Scientist: I want to learn what makes a nanobody suit this target, the phage antirepressor protein KilAC domain-containing protein from Paenibacillus. The sequence may be only one domain of it.
Target: MSQPQKYLSTSALAKELKLQAKDLFGTLQEKGFIDRDNDNWVLTDKGKEIGGILKTHPQHGTYIAWEENIKNELTATLEENKLINATALSQHF
Starting nanobody: QVKLEESGGGSVQTGGSLRLTCAASGRLSSDLAIGWFRQAPGKEREFVSGIRWSGGSTGYADSVKGRFTISRDNAKNTVDLQMNSLKPEDTAIYYCAAMNYYDGLGLEENYDYWGQGTQVTVSS

Modelled complex:
Amino acid sequence: MSQPQKYLSTSALAKELKLQAKDLFGTLQEKGFIDRDNDNWVLTDKGKEIGGILKTHPQHGTYIAWEENIKNELTATLEENKLINATALSQHF
Amino acid sequence: QVKLEESGGGSVQTGGSLRLTCAASGRLSSDLAIGWFRQAPGKEREFVSGIRWSGGSTGYADSVKGRFTISRDNAKNTVDLQMNSLKPEDTAIYYCAAMNYYDGLGLEENYDYWGQGTQVTVSS
Repeated sequence: MSQPQKYLSTSALAKELKLQAKDLFGTLQEKGFIDRDNDNWVLTDKGKEIGGILKTHPQHGTYIAWEENIKNELTATLEENKLINATALSQHF
Repeated sequence: QVKLEESGGGSVQTGGSLRLTCAASGRLSSDLAIGWFRQAPGKEREFVSGIRWSGGSTGYADSVKGRFTISRDNAKNTVDLQMNSLKPEDTAIYYCAAMNYYDGLGLEENYDYWGQGTQVTVSS
């Protein structure tokens, strides 16, 4: 059963990409797609451009969700980030 | 690793009250959120209530709003769900769950750590 256009939280997206949530939040922050304001993650203009939206729910709070198709965009970014992180680490291998 | 242990379940008549406690231990992030979910037989598990560890922001499913109150005790690393005005439709296994990186209280897929569940039975 297919769903219409689906949005994924950052943590759900991390699981689909086989990343720990910590690493995806960190990568998104490093690339300027999200930022930290006190105890909250906030969505930047760059984050909105790649398909991030701010969801506000009276019962669940405010959180950032990503269009499902962002995986294609994030794959390139994650490979660049993994390459930068993996290259920095692997330059010792 | 986060470990979660629920307690306080049991049987009560319609209109009664129960208090569930979730004890958290292990590697607790400052961005931790704790949620309660419930699953009745033959139904999908659903969000009941959640609370952020930092700041204490809370959320409730519409079906329990005004009847259930979630609270935390950071010194004891516990979260309580006070359930008042219980109805037969509240009968379910109640699960405590945790996410180490807050990402929306009602999003089940974001909770990586789960307790074993505690049965709540509300009779007519």
How does that design sit?

Colleague: Mostly on its long third loop, CDR3. Every structure and every ranking we discuss is computed; nobody has measured binding. Residues are numbered straight along each chain, not by an antibody scheme.

In the starting model, the binder's Asp103 and Asn110 hydrogen-bond with the target's Ser9 and Ser11. Asp112 forms a salt bridge with the target's Lys15, and the backbone of Glu109 also bonds to that lysine. Tyr101 rests against Lys22 and Phe25 on a target helix, while Leu105 and Leu107 cover His60 and Tyr63 on a strand. At the edge, CDR1's Asp31 pairs with the target's Arg36, and CDR2's Arg52 and Ser54 reach Asp39. Arg52 also lies near Arg36, a like charge.

Scientist: Take Leu105→Phe + Glu109→Arg as the first candidate. Leu105 covers His60 and shares a backbone-to-backbone hydrogen bond with it. Glu109 offers only its backbone bond to Lys15. What happens?

Colleague: The pair comes out ahead in the prediction, so both mutations enter the template. Phe105 keeps the contacts of Leu105. Arg109 keeps the backbone bond, lies against Ala12 and gains a salt bridge with Glu16. That opposite-charge pairing is a likely contributor, but the two mutations aren't separated here. Nearby, Phe47 now meets Gln59, Tyr101 reaches Trp41, and the backbone of Gly106 bonds to His60.

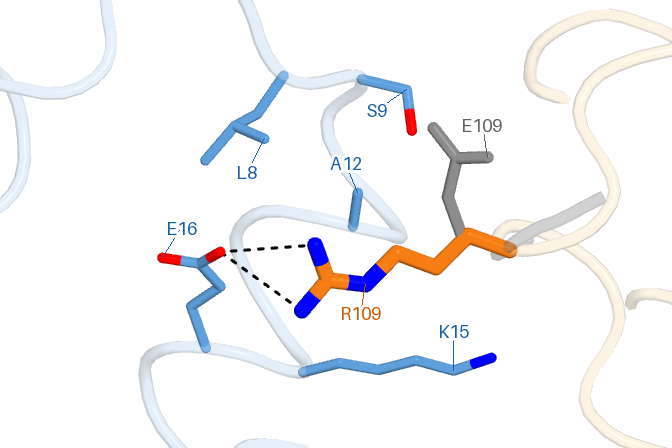
Glu109→Arg, with the old side chain in gray, the new one in orange and the target's Leu8, Ser9, Ala12, Lys15 and Glu16 in blue. Only one of the repeated predictions is pictured each time, with dashes for its possible hydrogen bonds; some don't hold up in repeat predictions, and the text doesn't count them.

Scientist: Next to it is Asn110, which hydrogen-bonds to Ser9 and sits against Ser11. What does Asn110→Asp do?

Colleague: This candidate is predicted to be deleterious, and the template stays as it is. The model doesn't settle on a dependable placement, so the new contacts can't be read. Asp is about the size of Asn but adds a negative charge. Nothing visible says why that should hurt here.

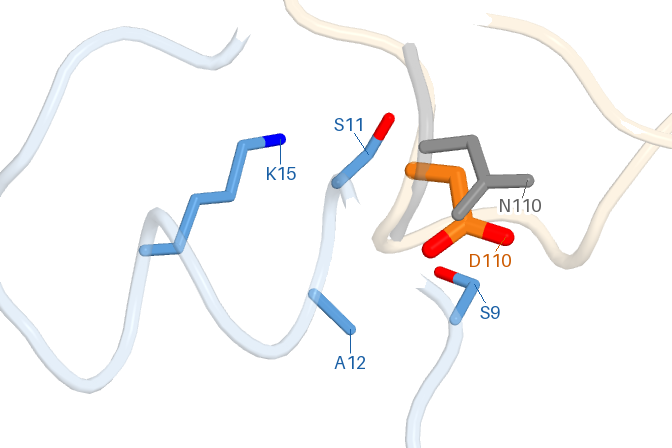
Asn110→Asp, laid onto the earlier design's pose, near the target's Ser9, Ser11, Ala12 and Lys15.

Scientist: Now a triple: Arg52→Val + Tyr101→His + Phe105→Leu. Arg52 bonds to Asn40 and to the backbone of Asp39, though it sits near Arg36. Tyr101 lies against Lys22, Phe25 and Trp41, and Phe105 covers His60.

Colleague: It is expected to reduce affinity, and none of the three is kept. The variant's pose is too uncertain to give contacts. Val can't make the side-chain hydrogen bonds of Arg, and His is a smaller ring than Tyr, so either loss could matter. The blame can't be divided among the three.

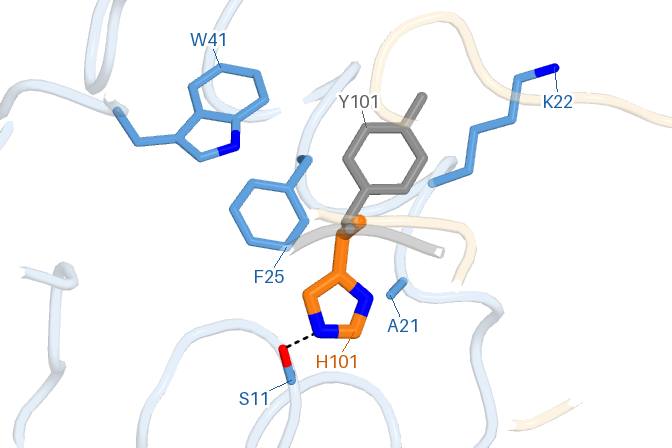
Tyr101→His beside the target's Ser11, Ala21, Lys22, Phe25 and Trp41.

Scientist: What about Tyr102→Glu + Leu107→Ile? The side chain of Tyr102 bonds to the backbone of His60, and Leu107 rests on Tyr63.

Colleague: Computed affinity falls a long way, so the template is unchanged. Again, the new interface isn't resolved. Glu replaces an aromatic ring with a negative charge, whereas Ile is about as greasy as Leu. The first looks like the harsher change, but that is only a guess from chemistry, since they were tried together.

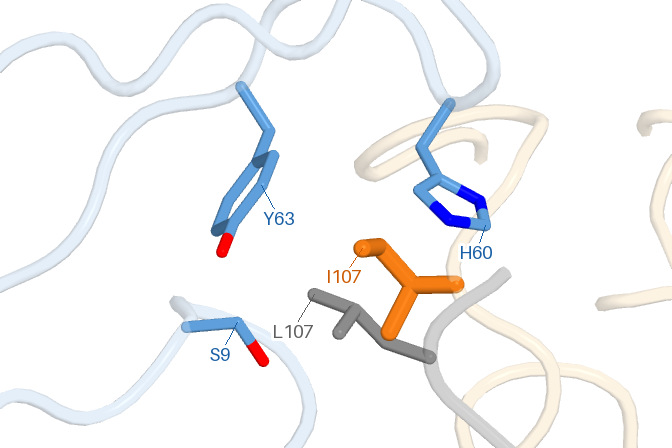
Leu107→Ile near the target's Ser9, His60 and Tyr63.

Scientist: Asp103 looks busy. Its side chain bonds to Ser9 and Ser11 and to the backbone of Thr10 and Ser11, and it also touches Thr10, Ser11 and Phe25. What if it is cut back with Asp103→Ala?

Colleague: This single mutation is predicted to be strongly deleterious, and Asp103 stays. No trustworthy set of new contacts emerges. The probable reason is simple: Ala has no polar group with which to replace those hydrogen bonds.

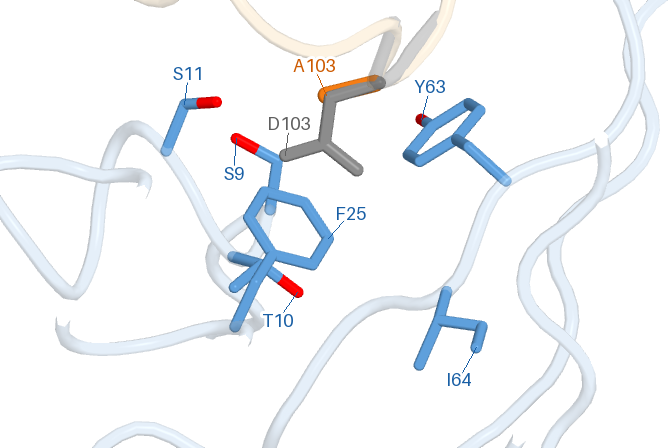
Asp103→Ala, laid onto the earlier design's pose, with the target's Ser9, Thr10, Ser11, Phe25, Tyr63 and Ile64.

Scientist: Then Leu107→Ala + Arg109→Lys + Asn110→Val. Leu107 rests on Tyr63, Arg109 bridges to Glu16 and lies on Ala12, and Asn110 bonds to Ser9.

Colleague: The triple comes out behind in the prediction and is dropped. Its placement is unclear. Ala offers less greasy surface to Tyr63, and Val's side chain can't hydrogen-bond to Ser9. Lys at least keeps the positive charge. These are plausible costs, but the trial can't say which one counts.

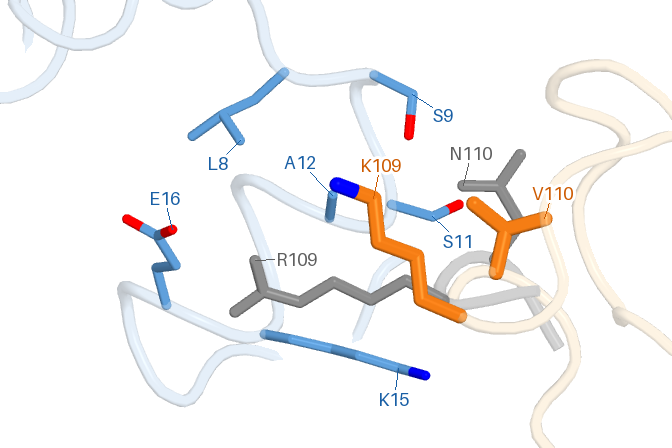
Arg109→Lys and Asn110→Val around the target's Leu8, Ser9, Ser11, Ala12, Lys15 and Glu16.

Scientist: Asn100 has no steady contact with the target. Does Asn100→Gln change anything?

Colleague: Yes, it is predicted to be beneficial, and Gln100 joins Phe105 and Arg109 in the template. The longer side chain now just grazes Lys22. Extra reach may help a little, but so light a contact doesn't really explain the gain.

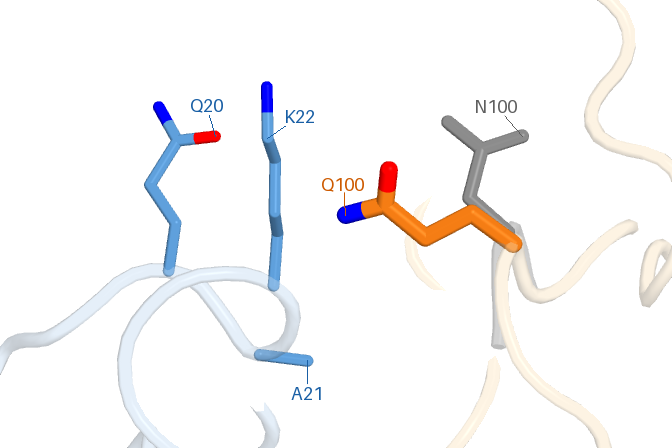
Asn100→Gln near the target's Gln20, Ala21 and Lys22.

Scientist: With Gln100 in place, is it worth asking about Asn110→Asp again? Asn110 still bonds to Ser9 and touches Ser11.

Colleague: On this template it is expected to reduce affinity, and by a large margin. Asn110 remains. The model gives no reliable new contacts, so the cause stays open. Gln100 evidently doesn't make the added charge welcome.

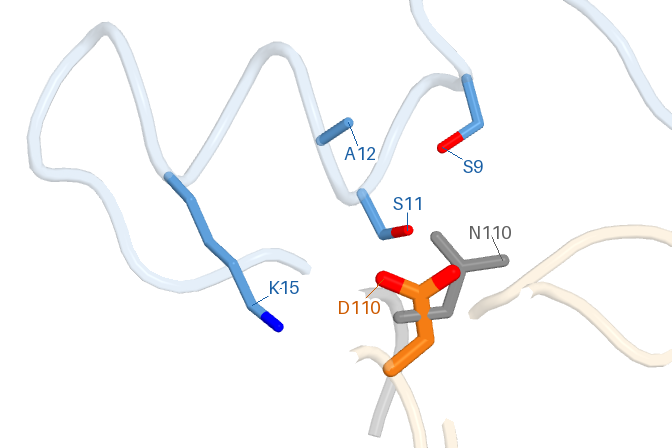
Asn110→Asp in the Gln100 template, with the target's Ser9, Ser11, Ala12 and Lys15.

Scientist: Suppose a CDR2 change goes with it: Gly55→Ser + Asn110→Asp. Gly55 has no steady target contact, and Asn110 is as before.

Colleague: That candidate also falls far behind in the prediction, and neither mutation is carried forward. The contacts can't be read with any confidence. All we can say is that Ser55 doesn't rescue Asp110 in this setting.

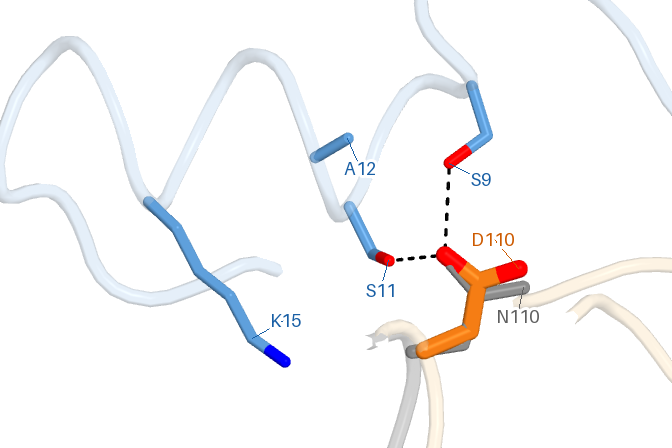
Asn110→Asp, from the candidate that also carries Gly55→Ser, near the target's Ser9, Ser11, Ala12 and Lys15.

Scientist: Back to the loop's centre with Asp103→Arg + Phe105→Gln. Asp103 bonds to Ser9, Ser11 and the backbone of Thr10 and Ser11. Phe105 covers His60.

Colleague: The pair is predicted to be highly deleterious, so the template holds. Where the variant would sit is uncertain. Arg is larger than Asp and reverses its charge, so it is unlikely to take over the same bonds. Gln also gives up an aromatic ring, and its share of the loss is unknown.

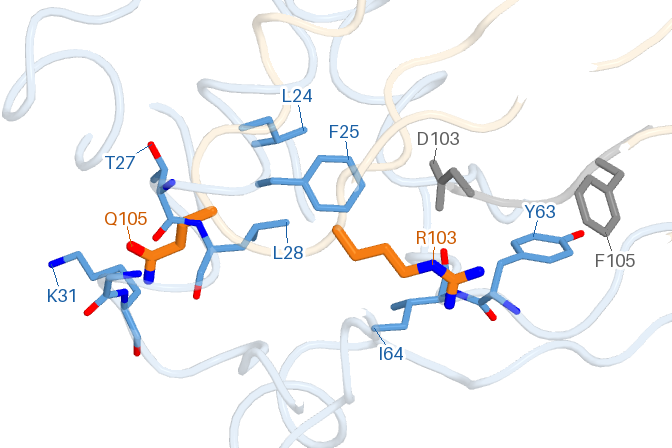
Asp103→Arg and Phe105→Gln, laid onto the earlier design's pose, with the target's Leu24, Phe25, Thr27, Leu28, Glu30, Lys31, Tyr63 and Ile64.

Scientist: Gly106 has no side chain, but its backbone bonds to His60. How does Gly106→Asn fare?

Colleague: Much worse: a large drop in affinity is expected, and Gly106 is retained. The new arrangement isn't defined well enough to describe. Asn puts a side chain where there was none, and the likeliest problem is a lack of room for it so close to the target.

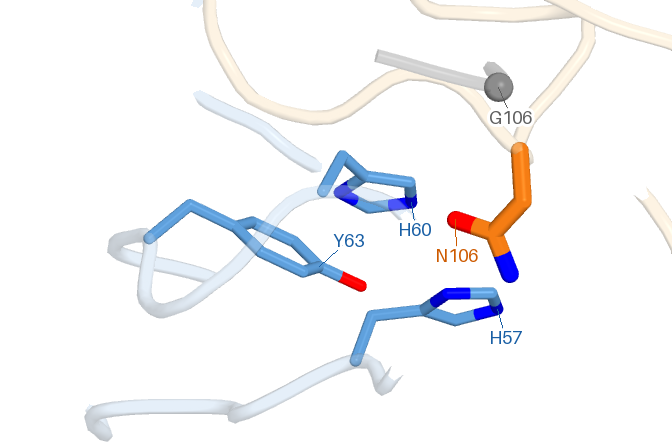
Gly106→Asn beside the target's His57, His60 and Tyr63.

Scientist: Now Gly55→Ser + Gly104→Val + Asn110→Asp. Gly55 makes no steady contact, Gly104 lightly brushes His60 and Tyr63, and Asn110 bonds to Ser9 and touches Ser11.

Colleague: This one comes out ahead in the prediction, and all three enter the template. Val104 covers His60, Gly61 and Tyr63, and Ser55 lightly touches Asp39. Asp110 keeps the contacts of Asn110 and adds a backbone bond to Lys15.

The whole pose shifts, too. Phe47 reaches His60, Tyr101 reaches Ala21 and Asp103 meets Tyr63. In exchange, Arg52 loses its bond to Asn40, Tyr102 its bond to the backbone of His60, and Asp103 its bond to the backbone of Thr10. The same candidate without Val104 did badly, so Val104 makes the difference in this combination, probably by adding greasy surface.

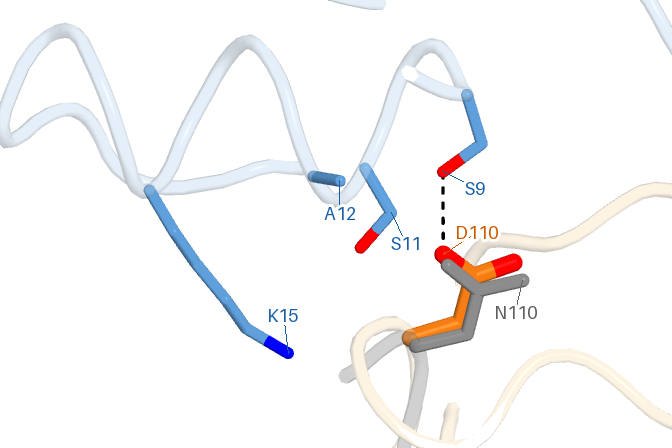
Asn110→Asp, from the candidate that also carries Gly55→Ser and Gly104→Val, near the target's Ser9, Ser11, Ala12 and Lys15.

Scientist: After that shift, Phe105 no longer has a steady target contact. Can it go back, as Phe105→Leu?

Colleague: It is predicted to be strongly deleterious, so Phe105 stays. Leu105 has no steady contact either, and Val104 loses its touch on Gly61. That small change hardly accounts for such a large drop. Phe105 may support the loop from within, but the contacts don't show it.

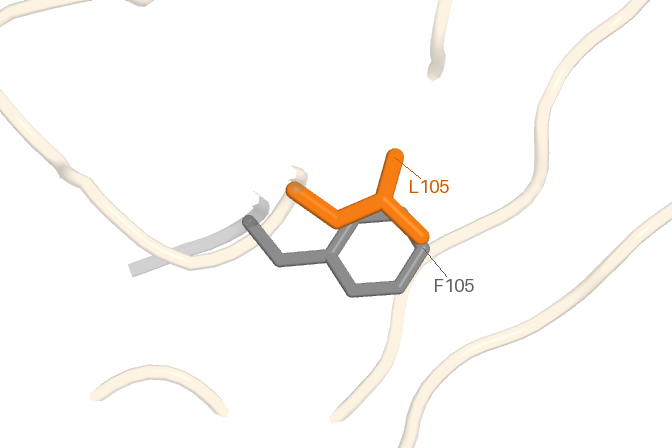
Phe105→Leu, at a spot with no target residue close enough to be drawn.

Scientist: And Arg109→Glu? Arg109 bridges to Glu16, lies on Ala12 and has a backbone bond to Lys15.

Colleague: Modelled affinity drops sharply, and Arg109 is kept. Glu109 retains only its backbone bond to Lys15. The salt bridge and the contact with Ala12 are gone, and the backbone bonds from Asp110 and Tyr111 to Lys15 go with them. Putting a negative charge near Glu16 is the probable fault.

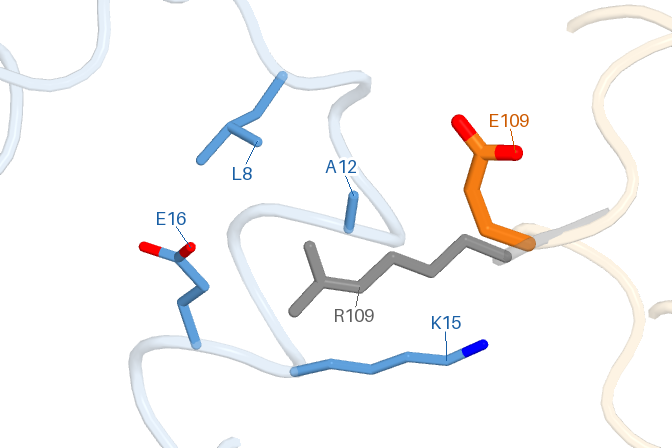
Arg109→Glu with the target's Leu8, Ala12, Lys15 and Glu16.

Scientist: What about an aromatic there, in Arg109→Tyr + Tyr111→Met? Tyr111 has a backbone bond to Lys15.

Colleague: The pair lands far behind in the prediction and is rejected. No dependable pose is available. Tyr has no positive charge to pair with Glu16, which may be the main cost, though the part played by Met111 can't be separated out.

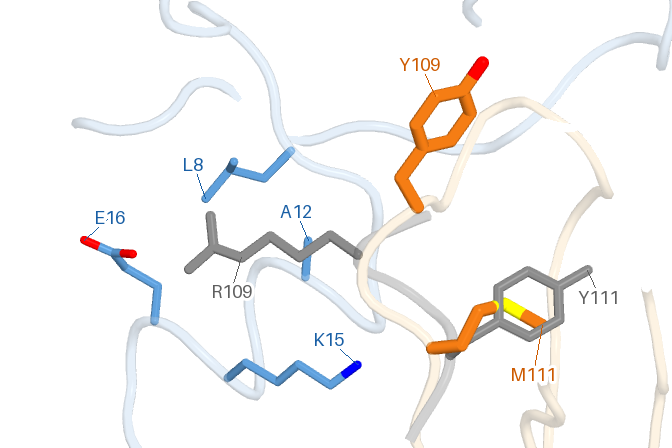
Arg109→Tyr and Tyr111→Met, laid onto the earlier design's pose, near the target's Leu8, Ala12, Lys15 and Glu16.

Scientist: Arg52 still sits near Arg36, while bonding to the backbone of Asp39 and lying against that residue. Does Arg52→Ser relieve anything?

Colleague: No relief shows: it is expected to reduce affinity greatly, and Arg52 remains. Ser52 bonds to the side chain of Asp39 instead, and Ser55 now touches Asp39 as well. However, the backbone bond from Asp110 to Lys15 disappears. Ser is much shorter and uncharged, so it probably can't replace what Arg provides beside an acidic residue.

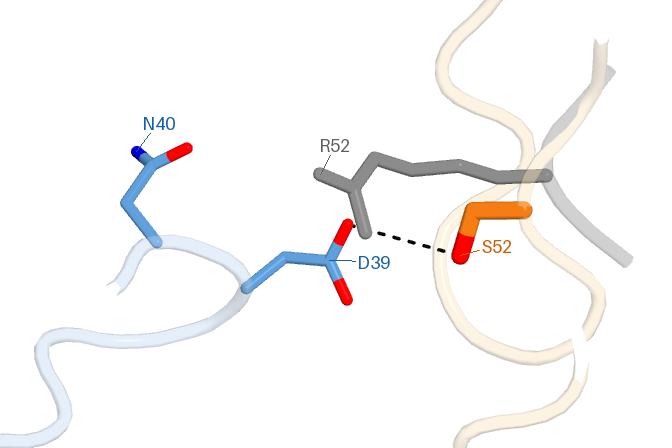
Arg52→Ser beside the target's Asp39 and Asn40.

Scientist: Is Asp110 itself needed now? Asp110→Asn would test it. Asp110 bonds to Ser9, touches Ser11 and has a backbone bond to Lys15.

Colleague: It is needed, according to the prediction: the reversal is strongly deleterious, and Asp110 stays. Asn110 keeps the Ser9 and Ser11 contacts but loses the backbone bond to Lys15. Asp103 swaps its contacts with Tyr63 and Ile64 for bonds to Ser11 and the backbone of Thr10 and Ser11. Losing a negative charge near Lys15 is a plausible reason.

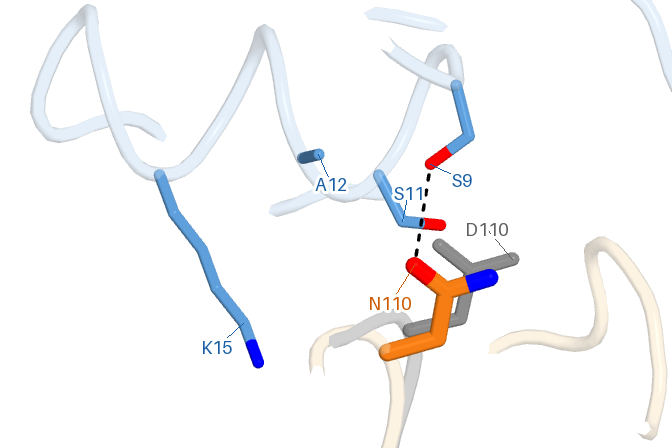
Asp110→Asn near the target's Ser9, Ser11, Ala12 and Lys15.

Scientist: So which design stands at the end?

Colleague: The template with Gly55→Ser, Asn100→Gln, Gly104→Val, Leu105→Phe, Glu109→Arg and Asn110→Asp. It is predicted to be far better than the start, with moderate confidence in its modelled interface.
Final nanobody: QVKLEESGGGSVQTGGSLRLTCAASGRLSSDLAIGWFRQAPGKEREFVSGIRWSSGSTGYADSVKGRFTISRDNAKNTVDLQMNSLKPEDTAIYYCAAMQYYDVFGLERDYDYWGQGTQVTVSS

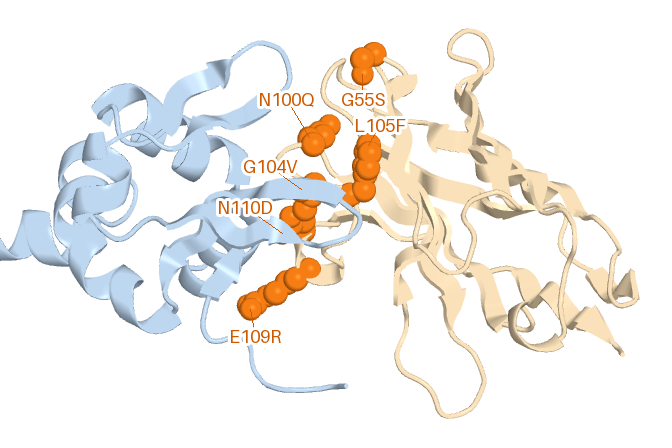
The whole final complex, with the target in pale blue, the binder in pale orange and the side chains that differ from the start as orange spheres.

Scientist: What does this target want from a binder, then?

Colleague: The predictions favor a CDR3 that matches charge at one end and covers a strand at the other. Near the target's Lys15 and Glu16, position 109 wants a positive, long side chain: Arg pairs with Glu16, and Glu is strongly disfavored. Lys and Tyr also lost there, but only alongside other mutations. Asp112 keeps its salt bridge with Lys15 throughout the accepted designs, though it was never varied.

Position 110 depends on its surroundings. Asp fails while residue 104 is Gly, yet is preferred over Asn once Val104 is present and the pose has shifted. At 104, a compact greasy side chain suits His60, Gly61 and Tyr63. Leu107 also rests on Tyr63, and both candidates that changed it lost, though never on its account alone.

Keep Asp103: its partners move between poses, but removing its acid group is costly, and Arg fared no better in a pair. Keep Gly106 free of a side chain, and keep Phe at 105, even though its benefit isn't explained by target contacts. At the edge, Arg52 is favored beside Asp39 despite the nearby Arg36, and Asp31 offers Arg36 an opposite charge.

What to avoid is a negative charge facing Glu16, bulk at Gly106, and judging a mutation apart from its neighbours. Asp110 shows how a change that looks bad in one pose can be predicted to help in another.